Q: How does a binder grip a surface crowded with lysines and glutamates, whose charges favor water, with only a small hydrophobic patch to bury? That is the problem a nanobody faces at this site on an ArsR family transcriptional regulator from Euryarchaeota.

The target is: MYQRILKLLENEESPLSAETISEKTKESLMKTKSLLLRLQEEGKVESTKKDDIIVWQIKKKDDVEKKFEKMGR

The starting nanobody is: QVQLQESGGGLVQPGGSLRLSCAASGFTSPLFIDYWVRQAPEKGLEWVSTIAGSRGNTYYKDSVKGRFTVSRDNAKNTLYLQMNSLKPEDAAQYYCAREVFYFFLGGSYLYRGQGTQVTVSS

Co-folded model of the target and the binder:
Amino acid sequence: MYQRILKLLENEESPLSAETISEKTKESLMKTKSLLLRLQEEGKVESTKKDDIIVWQIKKKDDVEKKFEKMGR
Amino acid sequence: QVQLQESGGGLVQPGGSLRLSCAASGFTSPLFIDYWVRQAPEKGLEWVSTIAGSRGNTYYKDSVKGRFTVSRDNAKNTLYLQMNSLKPEDAAQYYCAREVFYFFLGGSYLYRGQGTQVTVSS
């Protein structure tokens, strides 16, 4: 179950909405959102807001470095 | 007010050990990921370790695998980094950080402490 979402996101260069992930993995939208939230809690995916849409992508282990650099300390 | 407070840094010889602590207070969301990051003088921030999820999944930078162990005591709301076999290249200001998620908002908020200094003298 997790594997289909992770494989999809690993192969995509662009972040995807939960709706697009639901369509491509053939899972219900509610189940897709639940799985994405669990993957986020586990540190495997992250969400951002782009043009008022929540999009998801693989969380890179070094992303926290970039976030701290933007904080200026 | 949310707060992260590191402690446990100090001066050690190569091969020595230190245990860093990070006390968290004021956080209300149960959804978060905790990190250790470090910064040596005149260098960029470097991710060291992550502890995530209710199961406490751990992740490490390759250069510290087998030497560092991240852990969390939820009852004390405290994050730890056990550092063994310390090398001169491990000397840095170490920060704990907490990335907090709020349901249905997307994105996250990142908080960090003031840091604690680890010095490894040869």

A: It begins with a mix of packing and polar pairing. With each chain numbered sequentially, binder framework residues Val37, Leu45 and Trp47 cover the target's helical patch around Val64 and Phe68. The CDR2 loop meets target Glu41 and Glu42, while binder Glu99 in CDR3 forms salt bridges with target Lys59 and Lys67. All structures and outcomes here are computed predictions, not measurements. Each design is compared with its parent, the best one so far.

Q: What does Leu105→Gly do in the binder's CDR3?

A: It ranks better and becomes the parent. Leucine only grazes target Lys49 and Ile54, and glycine also makes little contact, but its neighbors shift. Binder Gly106 gains a backbone hydrogen bond to target Ser47 as Gly107 loses one, and binder Tyr109 reaches target Gly72, although packing against target Leu37 and Met71 is lost. Glycine's flexibility may let the loop settle along the target's strand.

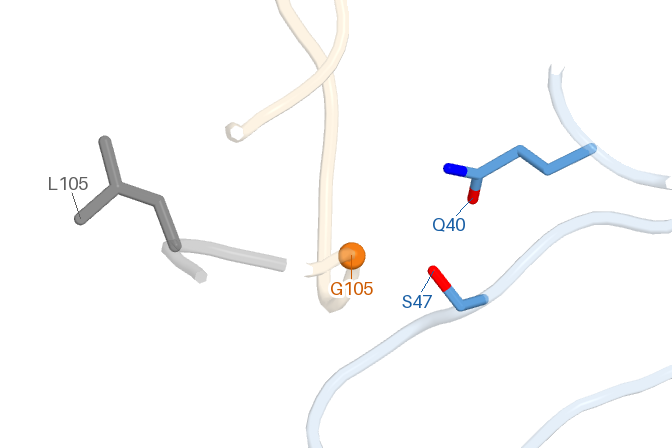
Leu105→Gly near target Gln40 and Ser47, with the old binder laid onto the new pose, the old side chain gray, the new residue orange and target residues blue. Here and below, any dashes link polar atoms that lie close in one sampled model; the text goes by what most predictions agree on, which may be fewer bonds.

Q: And Tyr59→Gln, in CDR2?

A: The predicted effect is strongly negative. Tyr59 hydrogen-bonds to the backbone of target Glu42 and rests against target Lys61. With glutamine, the complex has no reliable predicted arrangement. Glutamine can form hydrogen bonds, but probably lacks the reach and flat surface to do both jobs.

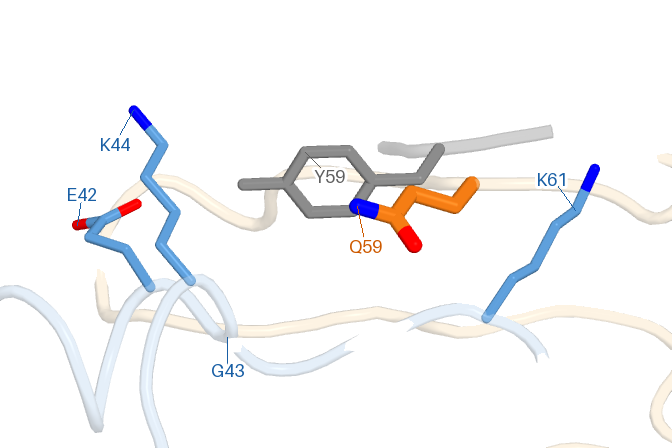
Tyr59→Gln with target Glu42, Gly43, Lys44 and Lys61.

Q: How does Ile33→Asn + Gly106→Glu fare?

A: It ranks far worse. In the parent, Ile33 of CDR1 lightly touches target Gln40, Glu41, Gly43 and Lys59, while the backbone of Gly106 bonds to target Ser47 and Lys49. The new design cannot be placed with confidence, and this pair alone cannot show which swap is responsible.

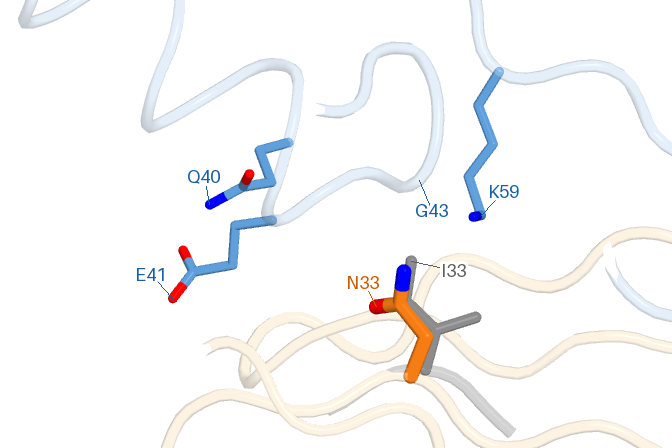
The Ile33→Asn swap of the pair, with target Gln40, Glu41, Gly43 and Lys59.

Q: What about Ile33→Asn alone?

A: That is a poorer predicted binder, though the drop is smaller, suggesting that Glu106 adds to the pair's penalty. Asparagine brushes the same four target residues. Binder Ser54 gains a hydrogen bond to target Glu41 and binder Leu110 meets target Met71, while Tyr109 leaves target Gly72. These contacts do not explain the decline; isoleucine's hydrophobic bulk may support the surrounding loops.

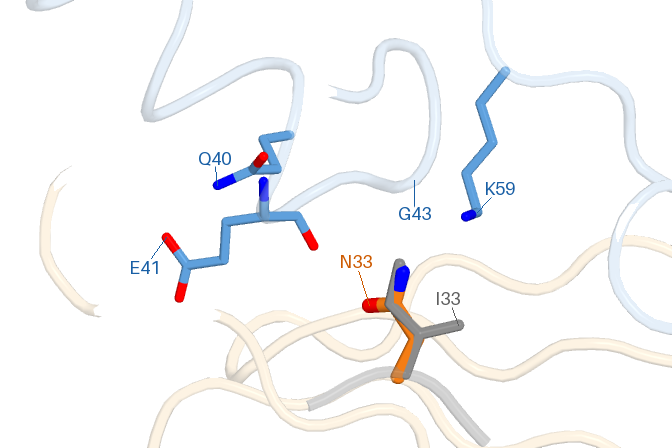
Ile33→Asn beside target Gln40, Glu41, Gly43 and Lys59.

Q: What happens with Tyr109→Lys in CDR3?

A: It is predicted to be harmless, ranking about level, and the parent stays. Tyrosine lies against target Gly72 and Arg73, whereas lysine finds no lasting partner. Binder Leu110 picks up target Met71, so either the ring's contacts matter little or this gain offsets them.

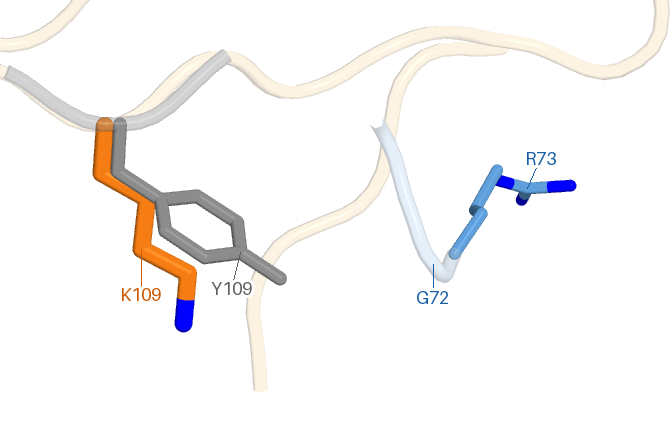
Tyr109→Lys with target Gly72 and Arg73.

Q: And Gly106→Met?

A: This design ranks worse. Glycine's backbone hydrogen bonds to target Ser47 and Lys49 give way to a faint touch on Ser47, and binder Tyr109 loses target Gly72. Binder Phe104 gains packing against target Lys33, Leu37 and Trp56, but that apparently cannot replace the pairing with the strand.

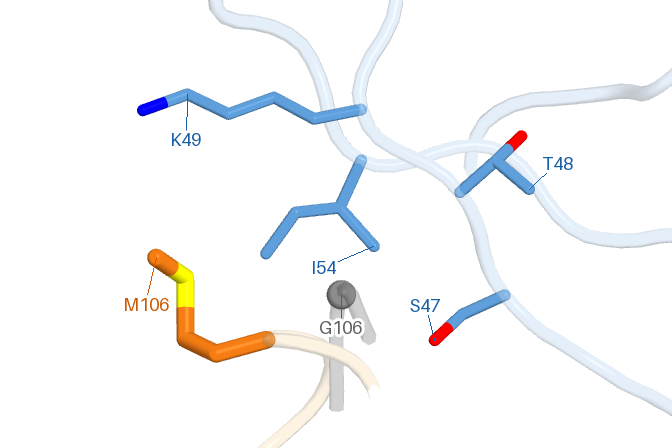
Gly106→Met with target Ser47, Thr48, Lys49 and Ile54.

Q: What is predicted for Gly106→Val + Tyr109→Asp?

A: The predicted effect is negative. Valine sits against target Thr48 and Ile54 but lacks glycine's backbone bonds. Aspartate gives up the ring's contacts with target Gly72 and Arg73, while binder Leu110 gains target Met71. Since position 109 tolerates lysine, valine is the likelier cause, but aspartate has the opposite charge and neither swap is isolated.

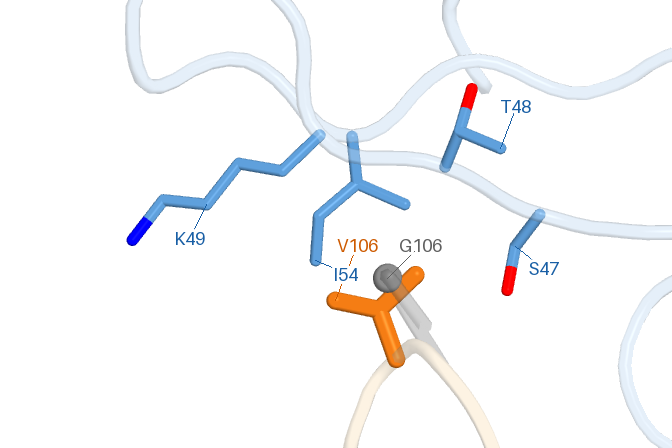
The Gly106→Val swap of the pair, with target Ser47, Thr48, Lys49 and Ile54.

Q: How about Gly106→Arg?

A: It is predicted to be harmful. Arginine merely skims target Ile54, both backbone bonds disappear, and binder Tyr109 loses target Gly72. Three quite different side chains cost the same bonds, which suggests that the pairing needs a backbone shape or close approach that glycine permits.

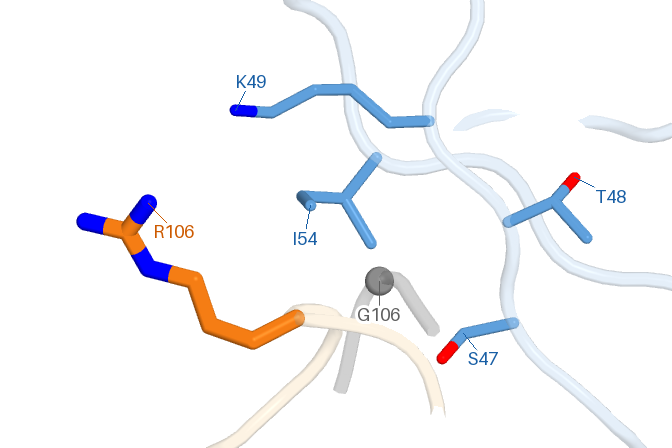
Gly106→Arg with target Ser47, Thr48, Lys49 and Ile54.

Q: What does Gly53→Tyr do in CDR2?

A: It makes a poorer predicted binder. Gly53 shares a backbone-to-backbone hydrogen bond with target Glu41, and tyrosine replaces this with packing on the same residue. Elsewhere, contact with target Met71 is gained and that with target Gly72 lost. A ring against a charged side chain seems a poor trade for the bond.

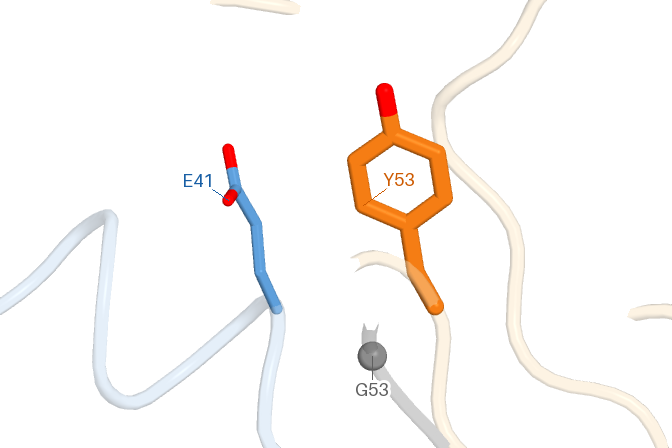
Gly53→Tyr beside target Glu41.

Q: And Leu31→Pro + Tyr109→Trp?

A: The pair ranks better, and both swaps pass into the parent. In CDR1, Leu31 has no consistent contact, whereas proline nestles against target Glu41 and may also stiffen the loop. Trp109 gives up tyrosine's packing on target Gly72 and Arg73 and only brushes target Met71. The contacts make proline a plausible source of the gain, but neither swap appears alone.

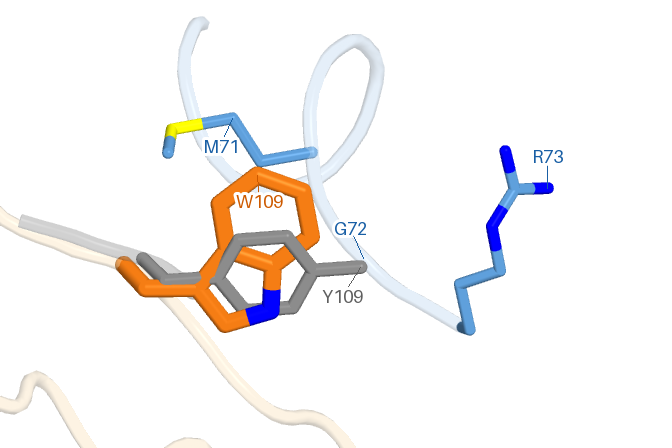
The Tyr109→Trp swap of the pair, with target Met71, Gly72 and Arg73.

Q: Where does Ala52→Leu + Tyr59→Ala rank?

A: Far worse than the parent. Both original residues engage target Glu42, Ala52 by packing and Tyr59 by a hydrogen bond, and the tyrosine also leans on target Lys61. No dependable pose emerges after the swaps. Leucine may crowd a tight spot while alanine removes the ring, but their effects cannot be separated.

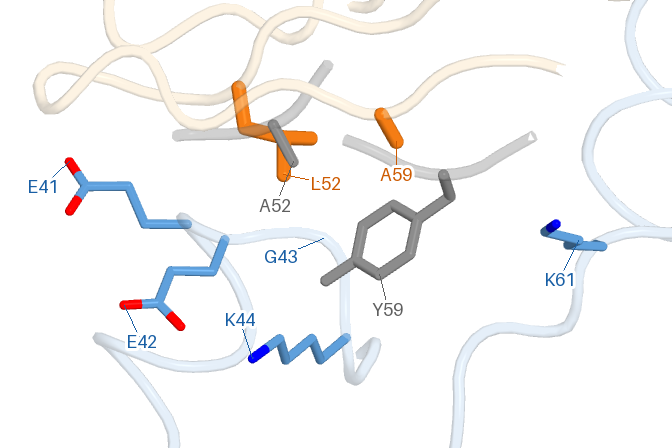
Ala52→Leu + Tyr59→Ala with target Glu41, Glu42, Gly43, Lys44 and Lys61.

Q: What does Ile33→Asn do in the current parent?

A: Here its predicted effect is strongly negative. Isoleucine still makes only glancing contacts, yet with asparagine the binder's placement becomes uncertain. The same swap costs more than in the earlier parent, perhaps because a loop containing Pro31 is less able to adjust.

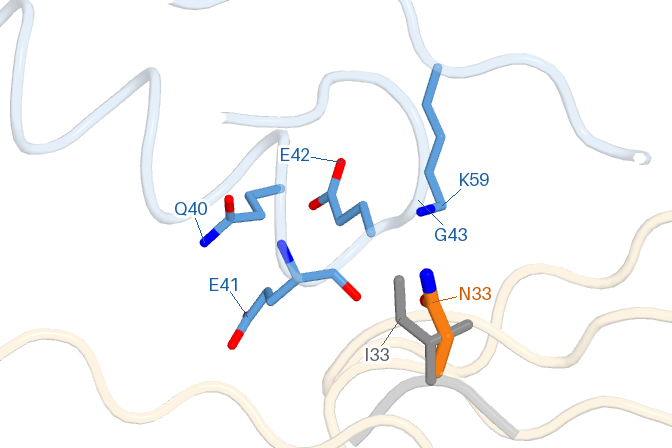
Ile33→Asn, laid onto the parent's pose, with target Gln40 through Gly43 and Lys59.

Q: How does Leu110→Tyr in CDR3 fare?

A: It is predicted to be helpful and is carried forward. Tyrosine keeps leucine's contacts with target Val64 and Lys67, exchanges target Phe68 for Met71, and adds a backbone-to-backbone hydrogen bond with target Gly72. Binder Ala97 likewise shifts from target Phe68 to Met71, while binder Phe101 and Tyr111 gain target Glu41 and Gly72, respectively. Binder Val37 loses target Val64, and binder Glu99 its salt bridge to target Lys67. A closer fit to the target's terminal loop appears to outweigh those losses.

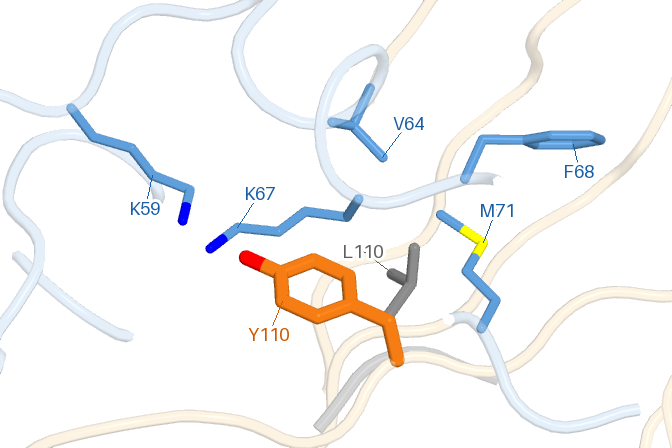
Leu110→Tyr with target Lys59, Val64, Lys67, Phe68 and Met71.

Q: What about Ile33→Tyr?

A: That design is a much poorer predicted binder. Isoleucine's light contacts with target Gln40, Glu41, Gly43 and Lys59 give way to a complex too uncertain to interpret. With both a small polar residue and a large aromatic one disfavored, the position may need a compact hydrophobic shape.

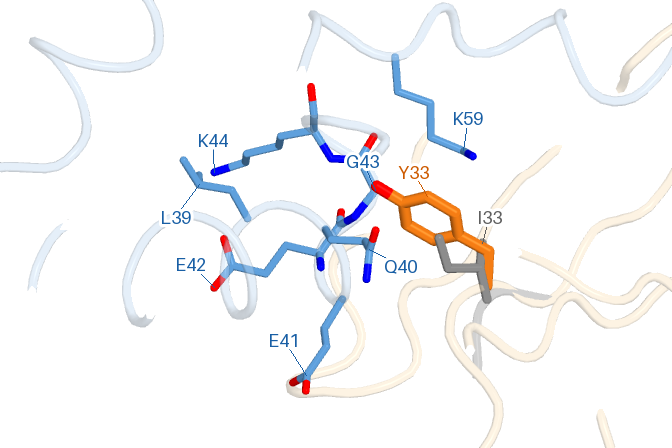
Ile33→Tyr, laid onto the parent's pose, with target Leu39 through Lys44 and Lys59.

Q: And Tyr111→Ile, in CDR3?

A: It ranks far worse. Tyrosine lies on target Gly72, whereas isoleucine holds no stable contact. Farther away, binder Trp47, Asn57 and Tyr59 lose their packing on target Asp62, Glu42 and Lys61, respectively, despite new hydrogen bonds to target Ser47 and Lys67. A flat ring suits the exposed backbone of a glycine, and it may help orient the whole binder.

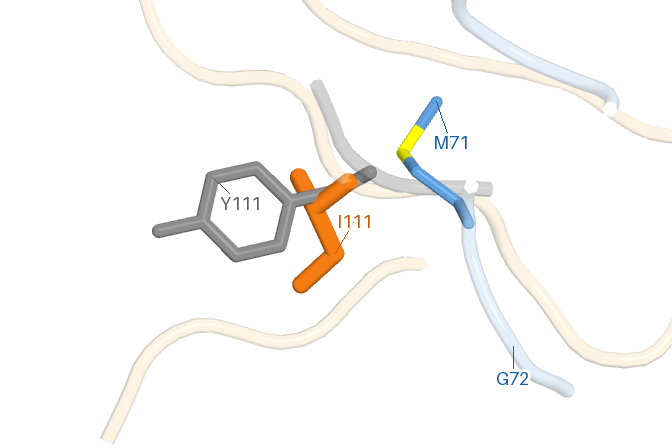
Tyr111→Ile with target Met71 and Gly72.

Q: What does Tyr35→Met do in CDR1?

A: It is predicted to be very harmful. Tyrosine presses against target Val64, while methionine has no steady partner. Binder Trp47 also loses its packing on target Asp62 and Glu65 and its backbone hydrogen bond to the latter. Binder Ile33 and Ala97 gain target Lys59 and Phe68, respectively, without making up the difference. The rigid ring may brace the framework against the helix.

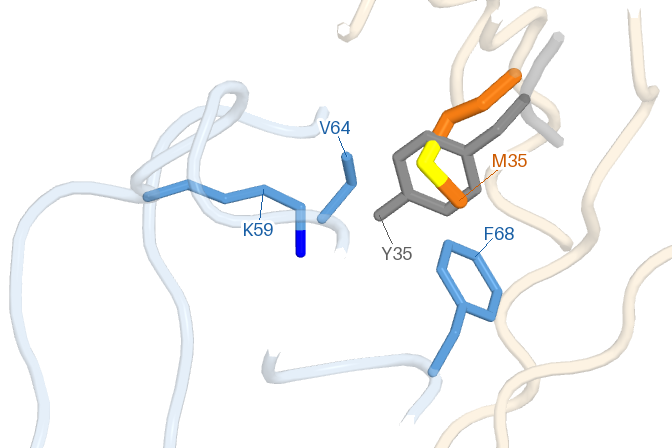
Tyr35→Met with target Lys59, Val64 and Phe68.

Q: Which design ranks best overall?

A: The one carrying Leu31→Pro + Leu105→Gly + Tyr109→Trp + Leu110→Tyr. It is a far better predicted binder than the start, and its interface is modelled with confidence.

Its sequence is: QVQLQESGGGLVQPGGSLRLSCAASGFTSPPFIDYWVRQAPEKGLEWVSTIAGSRGNTYYKDSVKGRFTVSRDNAKNTLYLQMNSLKPEDAAQYYCAREVFYFFGGGSWYYRGQGTQVTVSS

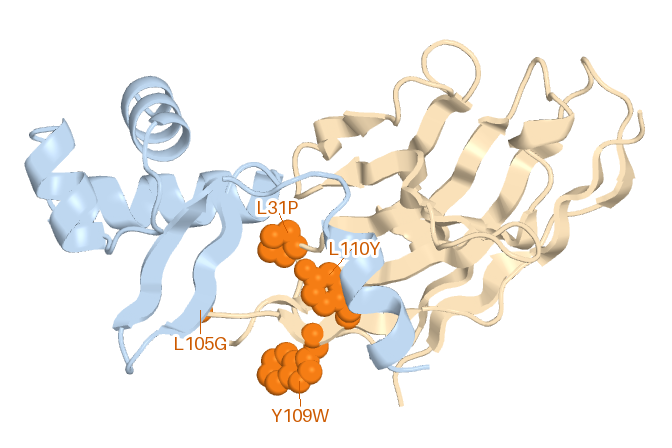
The whole final complex, with the target pale blue, the binder pale orange and the side chains that differ from the start as orange spheres.

Q: So what does this target want from a binder?

A: The predictions favor hydrophobic and aromatic cover for the target's helix and terminal loop. Binder Tyr35, Trp47 and Tyr110 surround target Val64, binder Val37, Leu45 and Tyr95 meet target Phe68, and binder Tyr110 and Tyr111 extend the interface to target Met71 and Gly72. The swaps support tyrosine at 35, 110 and 111, while the framework's role rests on modelled contacts alone.

On the polar surface, they favor hydrogen bonds involving the backbone. That means binder Tyr59 reaching target Glu42, Gly53 pairing with target Glu41, and glycines at binder positions 105 to 107 beside the target's strand. They also favor a compact hydrophobic Ile33 in the binder, and Pro31 together with Trp109, though position 109 tolerates lysine in an earlier parent.

They disfavor added side chains at binder positions 53 and 106, asparagine or tyrosine at 33, and removal of the rings at 35, 59 or 111. In these designs, extra packing does not repay the loss of a backbone-to-backbone hydrogen bond.